Substitutions in a minibinder against MJ0504

The target was the uncharacterized protein MJ0504 from Methanocaldococcus jannaschii.

Target sequence: MKLFDYPGIQNTDETLKIAVERAKKGDIKSIVVASSTGYTAKKLLDLLEKEGLDLNVVVVTYHQGFHGEDTISMDKEVEEELKKRGAKVFRGSHALSGVERGISNKLGGYGPVQVIAETLRTFGQGVKVCYEITIMACDAGLIKAKEEVIAIGGTGRGADTAMVIKPANMNTFFNIEAREILCMPRIKKKVKEDDE

Starting minibinder sequence: NERLRRRAQREIRRLERLLERLEELEWENGGYGSGDSSPPDYYPEGSILDILFHAIFETDKRIRALKRAIRKNDFSEVFQ

Structure prediction before any mutation:
């Protein structure tokens, strides 16, 4: 297990390298990667192509409307490129927010899904993302609940977390298992104080 | 189009500095970053973190549009 000192985009290349090295064992046939704009997904495909690996790659992007009504985070050109390169691009309701966010925005307070998300964030934002995108991909029919996947997530832009996960469908969420943590940040929040 | 390319390059440098400052402010205010495909469980609407979150997105979107314009040598969508 690799522990980065801090979270964030600077860990992206090493995270992807670790994930692809794990995929070389040949026992896992799918990678689920979080990529709102396609930045991380393009780098993953570049590395898989370089290594000659033919995997089921599921790219999970933001739901429509995330940054304002009817907005789409991933450019159309980028989405088409990813699909032409063999990846599946999925856009759907977020498993660890969904309608509960709408309730909180309207009425205030918190709900049980928020408690799940905050609990997962004690391992880092990337772990929460890995759980969420795995559930989303599984409910979308792009991976199977009983077949392990490599999940890739991050904190902010890029990637800093890679995991082996036994998936689950959303309605049986607690059948999910974190089976391996390949890398994650050790410190969960970035400290912006410069060292001399 | 050399003038427009140079203008886009200057704007990208300016926006990249802005993006870095916005991300620093997000971290300083206790944020956990705007996930690449899955957000935090949304900062409270109208909070400082929510405002920063949306500004980061719009800034990054503008940077990507400018880089695309340079790549295509077509600035019609980014400059009036």
């Amino acid at each position: 297990m690799k522990l980065f000192d801090y979270p964030g985009i600077q860990n992206t290349d090493e995270t992807l390298k670790i994930a692809v090295e794990r995929a070389k064992k040949g026992d896992i046939k799918s990678i689920v990667v979080a990529s709102s704009t396609g930045y991380t997904a393009k780098k993953l495909l570049d590395l898989l192509e370089k290594e000659g690996l033919d995997l089921n790659v599921v790219v999970v992007t933001y739901h429509q409307g995330f940054h304002g009504e009817d907005t789409i985070s991933m450019d159309k050109e980028v989405e088409e490129e990813l699909k032409k390169r063999g990846a599946k691009v999925f856009r759907g309701s977020h498993a660890l927010s969904g309608v509960e966010r709408g309730i909180s925005n309207k009425l205030g307070g918190y709900g049980p899904v928020q408690v799940i998300a905050e609990t997962l964030r004690t391992f880092g934002q990337g772990v929460k993302v890995c759980y969420e995108i795995t559930i989303m991909a599984c409910d979308a029919g792009l991976i199977k609940a009983k077949e392990e996947v490599i999940a890739i997530g991050g904190t902010g832009r890029g990637a800093d977390t890679a995991m082996v996960i036994k998936p689950a469908n959303m309605n049986t969420f607690f059948n999910i298992e974190a089976r391996e943590i390949l890398c994650m940040p050790r410190i969960k929040k970035k400290v912006k104080e410069d060292d001399e | 189009n050399e003038r427009l390319r140079r203008r886009a390059q200057r704007e990208i440098r300016r926006l990249e500095r802005l993006l870095e400052r916005l991300e620093e402010l997000e971290w300083e205010n206790g944020g956990y970053g705007s996930g690449d495909s899955s957000p935090p469980d949304y900062y409270p609407e109208g909070s400082i973190l929510d405002i920063l979150f949306h500004a980061i997105f719009e800034t990054d979107k503008r940077i990507r549009a400018l880089k695309r314009a340079i790549r295509k040598n077509d600035f019609s969508e980014v400059f009036q």

All structures and outcomes described here were computational predictions, and none was measured in a laboratory.

1. The first mutant changed the binder from D to L at position 41, F to W at position 53 and F to T at position 57. Loop residue D41 had grazed target R121 and K128, while both phenylalanines, in helix 2, had rested on target H67, and F53 also on F66. The mutant underperformed in silico and was dropped. It could not be placed reliably on the target, so no contacts explained the loss.

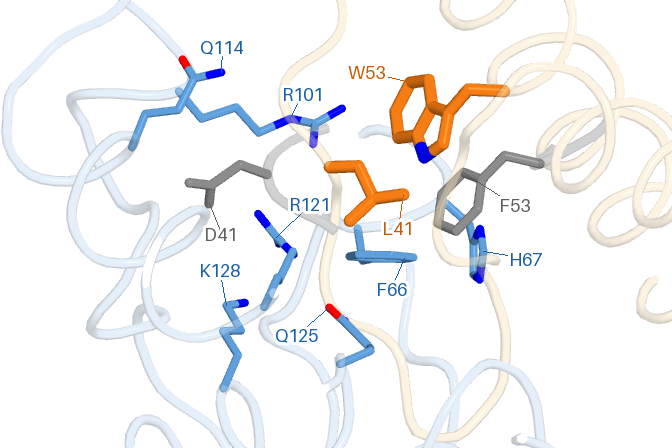
D to L at position 41 and F to W at position 53 near target F66, H67 and R121, with old side chains gray, new ones orange and target residues blue. In every panel, a dashed line is a polar contact in that particular model; the text counts only contacts that most of the models share.

2. The binder loop received S to A at position 37 and P to L at position 39. S37 had made little contact, and P39 had lain against target Y62, F66 and H94. The result was a large predicted gain, and this mutant became the parent sequence. L39 reached target V129, E132, I133 and M136, while A37 formed backbone hydrogen bonds with target G154 and G156. Binder G33 and S38 also bonded to G156. Better filling of a largely hydrophobic pocket and the new backbone pairing probably helped, although neither substitution was tested alone.

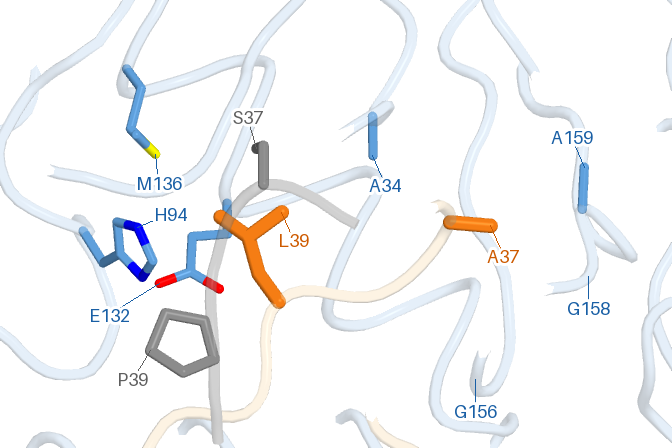
S to A at position 37 and P to L at position 39 near target H94, M136 and G156, with the old binder laid onto the new pose.

3. This mutant paired W to E at position 27 with L to F at position 39. W27, in helix 1, had touched target K189 and K190, and L39 had occupied the pocket. Predicted binding was about the same, and the parent sequence stayed. E27 hydrogen-bonded to the backbone of target K190, and F39 extended to target A34, V60 and T61. Lost packing by binder L19, A37 and P40 may have offset these additions.

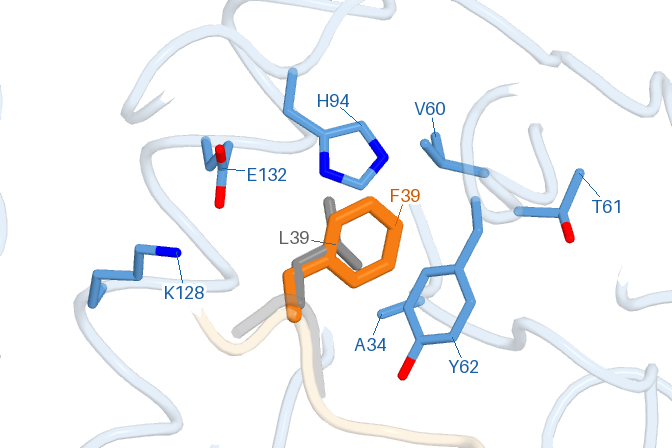
L to F at position 39 among target A34, V60, Y62 and H94.

4. D to A at position 41 replaced a binder residue that had formed a salt bridge with target R121. The mutant matched the parent sequence in silico and was not kept. A41 only brushed target R101, R121 and K128, suggesting that the salt bridge had contributed little overall.

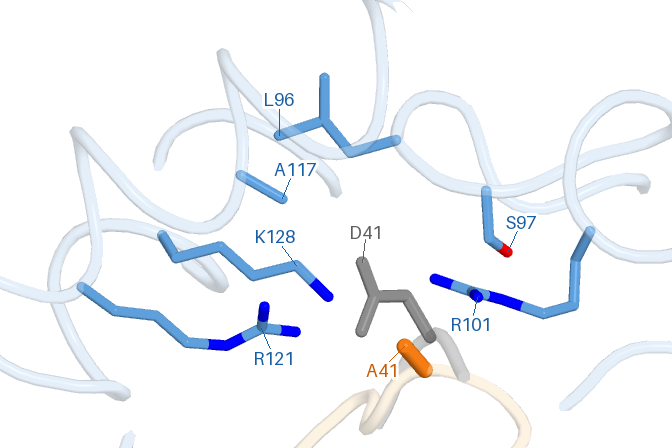
D to A at position 41 beside target R101, R121 and K128.

5. G to H at position 33 added a side chain where the binder backbone had paired with target G156. This was predicted to impair binding severely and was rejected. H33 lay against target Q125, and binder positions 33, 36 and 37 all lost their backbone bonds to G156. The loop probably depended on glycine's small size or conformational freedom here.

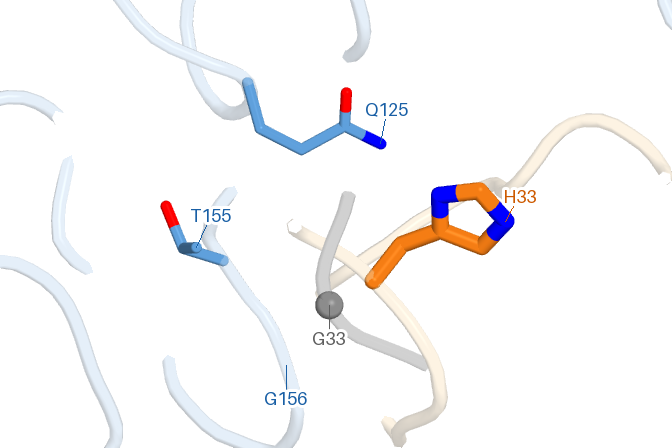
G to H at position 33 near target Q125, T155 and G156.

6. The substitutions were A to S at position 37, F to M at position 53 and H to N at position 54. A37 had paired with target G154 and G156, F53 had touched target F66 and H67, and H54 had grazed H67. No clear change in binding was predicted, and the parent sequence stood. S37 kept the pairing and added hydrogen bonds to target A34, T40 and A159. M53 retained F66 and N54 bonded to H67, but binder G33 lost its bond to G156. Either small residue appeared to fit position 37.

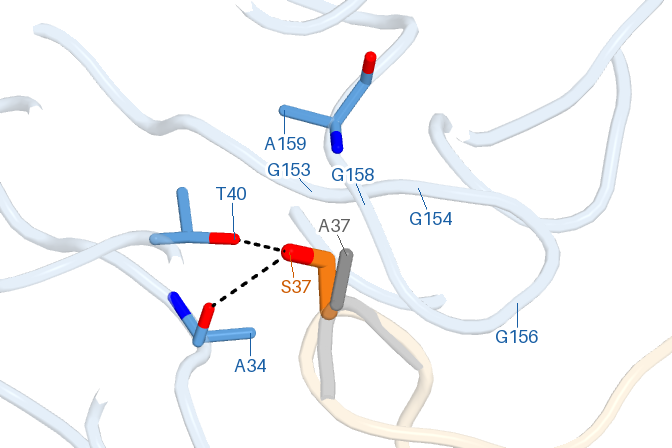
A to S at position 37 among target A34, T40, G154 and G156.

7. The next mutant combined E to D at position 20, W to F at position 27 and E to P at position 45. Neither glutamate had held a stable contact, whereas W27 had touched target K189 and K190. It was expected to be a slightly stronger binder and became the parent sequence. D20 formed a salt bridge with target R157, F27 met target T155 and K190, and P45 rested on target N105. Any of these could have supplied the small gain.

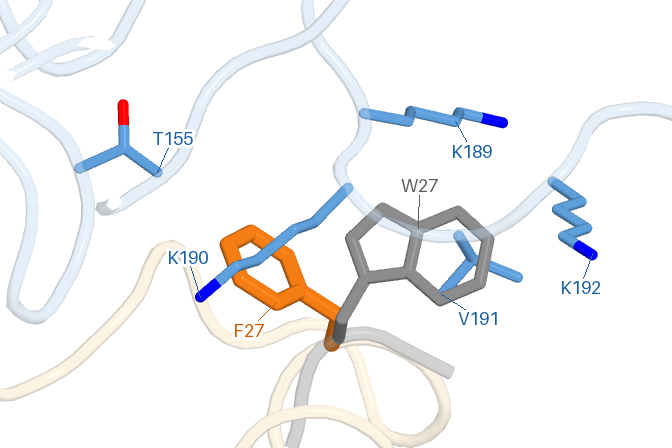
W to F at position 27 beside target T155, K189 and K190.

8. D to H at position 36 was combined with D to F at position 41 and F to T at position 57. D36 had hydrogen-bonded along target S35 to T40, D41 had formed salt bridges with target R121 and K128, and F57 had touched target H67. A large predicted loss followed, and the mutant was discarded. No dependable complex emerged. Removing the D36 network was a plausible cause, but the other substitutions could not be excluded.

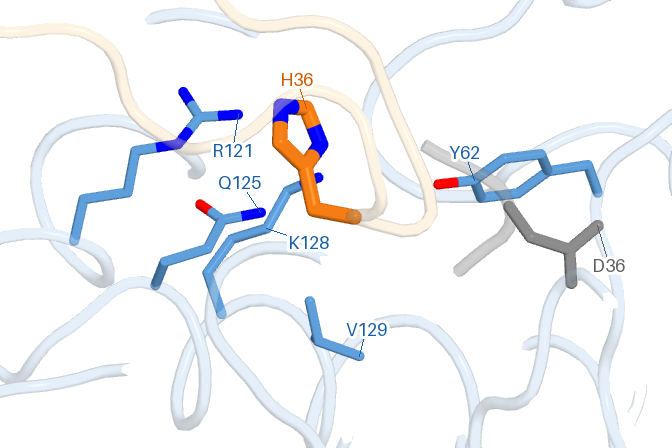
D to H at position 36, with target Y62, R121 and Q125 drawn and the old binder laid onto the new pose.

9. The loop received Y to E at position 32, D to N at position 36 and Y to W at position 42. Y32 had touched target R121, D36 had held target S35 to T40, and Y42 had contacted target H63, F66 and R101. The mutant greatly underperformed in silico and was dropped. The binder shifted: N36 bonded to target A34, S36 and G158, W42 moved toward target N105 and Q114, and E32 neared the like-charged target E118. Binder A37 lost its pairing with target G154 and G156. A neutral amide may have been unable to replace a carboxylate that accepted hydrogen bonds from backbone NH groups.

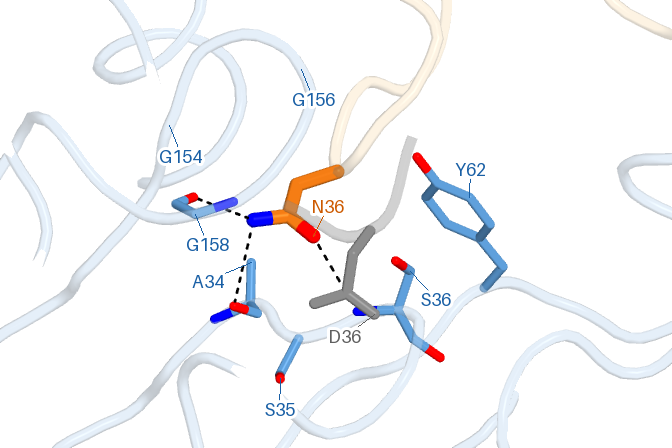
D to N at position 36 near target A34, S36 and G158, with the old binder laid onto the new pose.

10. Y to E at position 32 was joined by L to F at position 39 and K to H at position 72. The old residues had contacted target R121, the pocket and target E77, respectively. Predicted binding was essentially unchanged, and the parent sequence remained. E32 formed a salt bridge with R121 but sat near target E118, F39 reached further into the pocket, and H72 hydrogen-bonded to E77. The apparent tolerance of E32 pointed to position 36 or 42 as the source of the preceding loss.

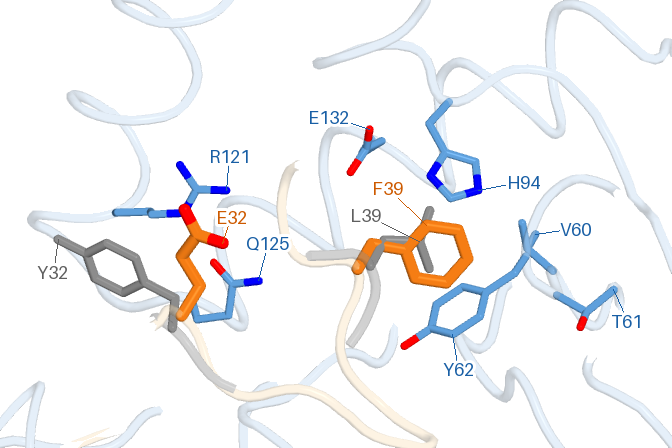
L to F at position 39 and Y to E at position 32 near target Y62, H94 and R121.

11. R to H at position 68 replaced a helix 2 residue that had formed a salt bridge with target D75. The mutant performed like the parent sequence in silico and was not adopted. H68 made no lasting contact, so this salt bridge seemed dispensable.

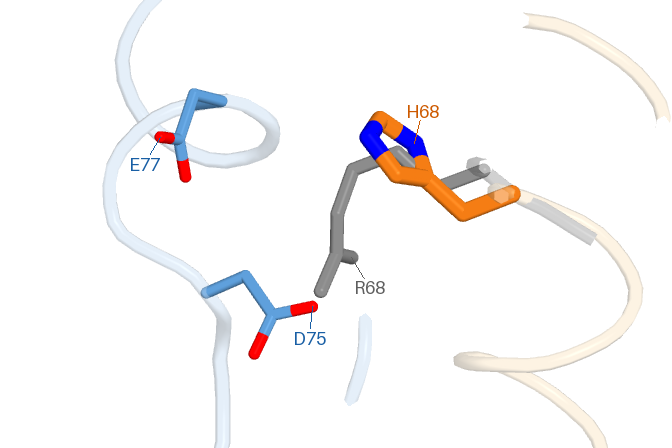
R to H at position 68 near target D75 and E77.

12. F to Q at position 53 removed a ring that had lain against target F66 and H67. The substitution was predicted to improve binding slightly and entered the parent sequence. Q53 touched only F66. An aromatic residue was apparently unnecessary, though the contacts did not explain the gain.

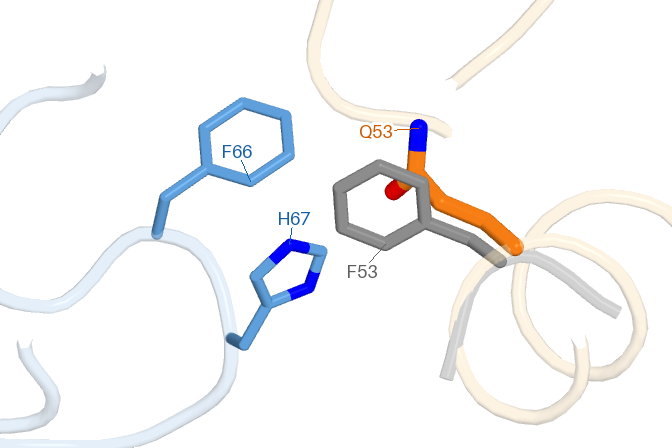
F to Q at position 53 beside target F66 and H67.

13. This mutant carried E to Y at position 28, S to T at position 34 and D to L at position 41. E28 and S34 had made only glancing contacts, while D41 had formed salt bridges with target R101, R121 and K128. It was expected to be a weaker binder and was set aside. Y28 lay along target V191 to D194, T34 remained peripheral, and L41 touched target S97, R101 and R121. A bulky hydrophobic residue may have suited this charged patch poorly, consistent with mutants 1 and 8, although none isolated the effect.

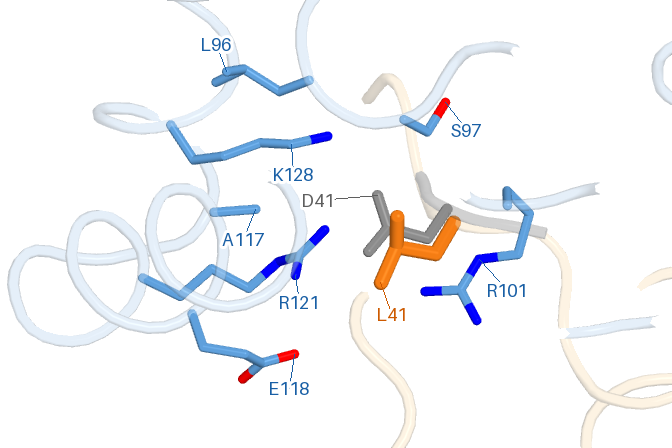
D to L at position 41 among target S97, R101, R121 and K128.

14. L to F at position 39 was made alone, where leucine had touched target Y62, H94, V129, E132 and M136. The predicted effect was neutral, and leucine was retained. F39 again added target A34, V60 and T61, while binder P40 again lost target Y62. The pocket seemed to accept the ring without rewarding its extra bulk.

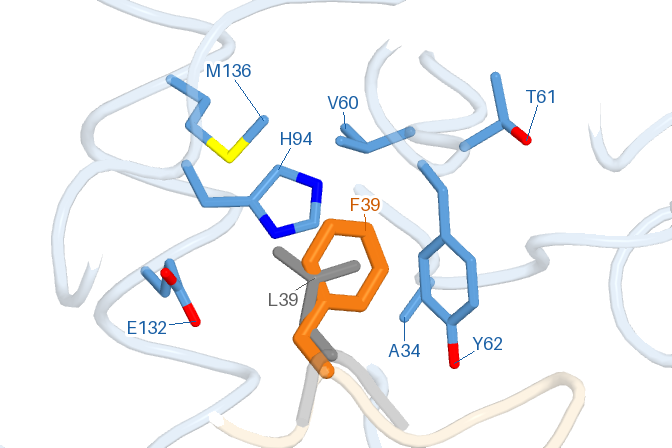
L to F at position 39 among target V60, Y62, H94 and M136.

15. The substitutions were E to D at position 24, D to A at position 41 and D to N at position 50. E24 had grazed target K192, and D50 had lacked a stable contact. D41 had paired with target R101, R121 and K128 while lying near the acidic E118. The mutant plainly outperformed the parent sequence in silico and replaced it. D24 formed a salt bridge with target K190, A41 touched R101, and N50 still had no steady partner. Since A41 alone had been neutral earlier, the gain may have come from the other substitutions or from the combination.

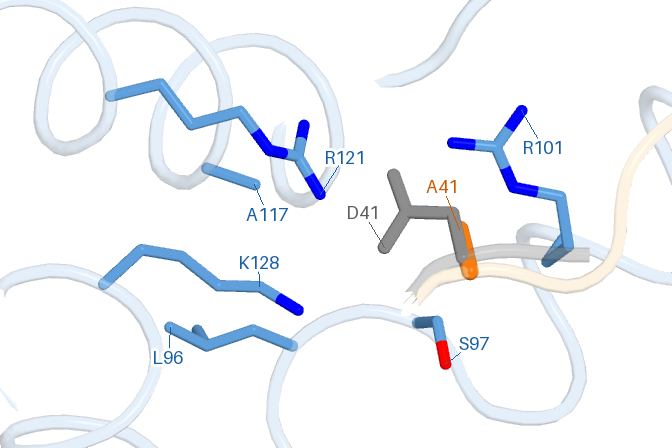
D to A at position 41 near target R101, R121 and K128.

16. G to M at position 35 altered a loop residue whose backbone had hydrogen-bonded to target Y62. The predicted loss was large, and glycine was kept. M35 preserved that bond and touched target T37, but binder D36 and A37 lost their backbone bonds to target G156. As at position 33, a large side chain probably distorted the loop.

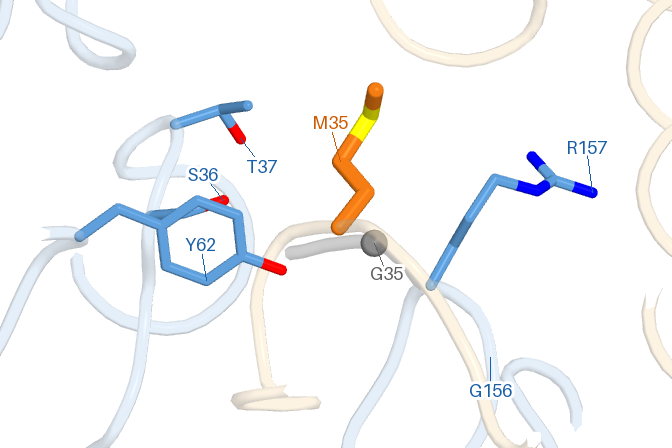
G to M at position 35 near target T37, Y62 and G156.

17. This mutant combined Y to D at position 32, S to H at position 34 and R to L at position 64. Y32 had contacted target E118 and R121, S34 had made little contact, and R64 had touched target T37 and formed a salt bridge with D75. It was expected to be a much weaker binder and was rejected. Its position on the target was too uncertain to assign a cause.

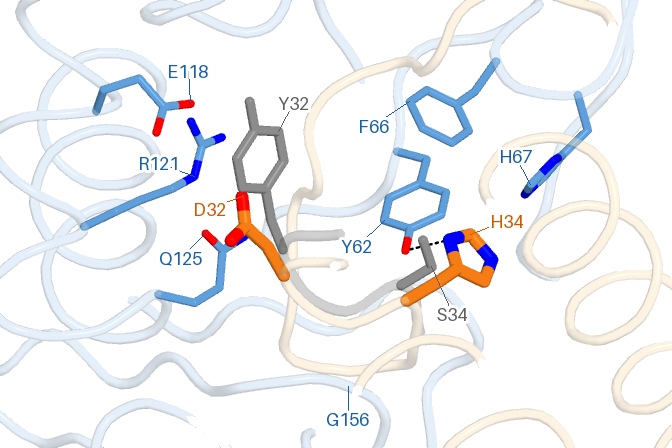
Y to D at position 32 and S to H at position 34 near target Y62, E118 and R121.

Mutant 15 was the best design overall, carrying forward the substitutions of mutants 2, 7 and 12. Its interface was confidently modelled, and it was expected to be a far stronger binder than the starting design.

Final sequence: NERLRRRAQREIRRLERLLDRLEDLEFENGGYGSGDASLPAYYPPGSILNILQHAIFETDKRIRALKRAIRKNDFSEVFQ

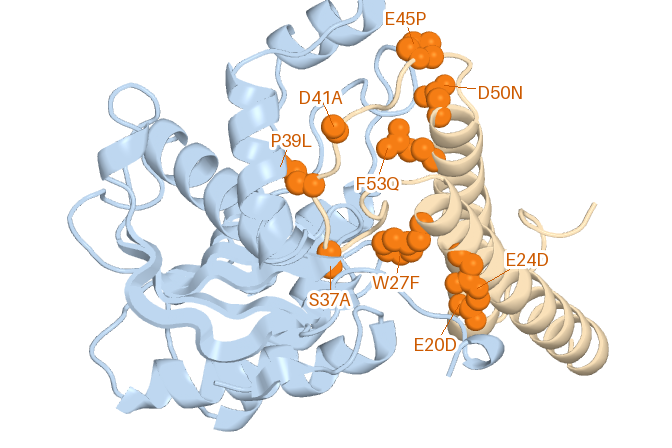
The whole final complex, with the target pale blue, the binder pale orange and side chains that differ from the start as orange spheres.

The predictions favored an interface carried by binder loop positions 33 to 39. Its preferred form had glycines at 33 and 35, an aspartate at 36 bonding along target S35 to T40, and alanine or serine at 37 pairing with the backbone of target G154 and G156. Leucine or phenylalanine at 39 filled the pocket lined by target Y62, H94, V129 and M136.

Support for the surrounding positions was less direct, because most changed in groups. The favored binder had aspartates at 20 and 24 facing target R157 and K190, phenylalanine at 27, alanine at 41, proline at 45 and glutamine at 53. The predictions argued most clearly against large side chains at 33 and 35 and, from combined substitutions only, against replacing D36 or placing a bulky hydrophobic residue at 41. Added contacts elsewhere did not compensate when the loop's backbone pairing with target G156 was disrupted at position 37.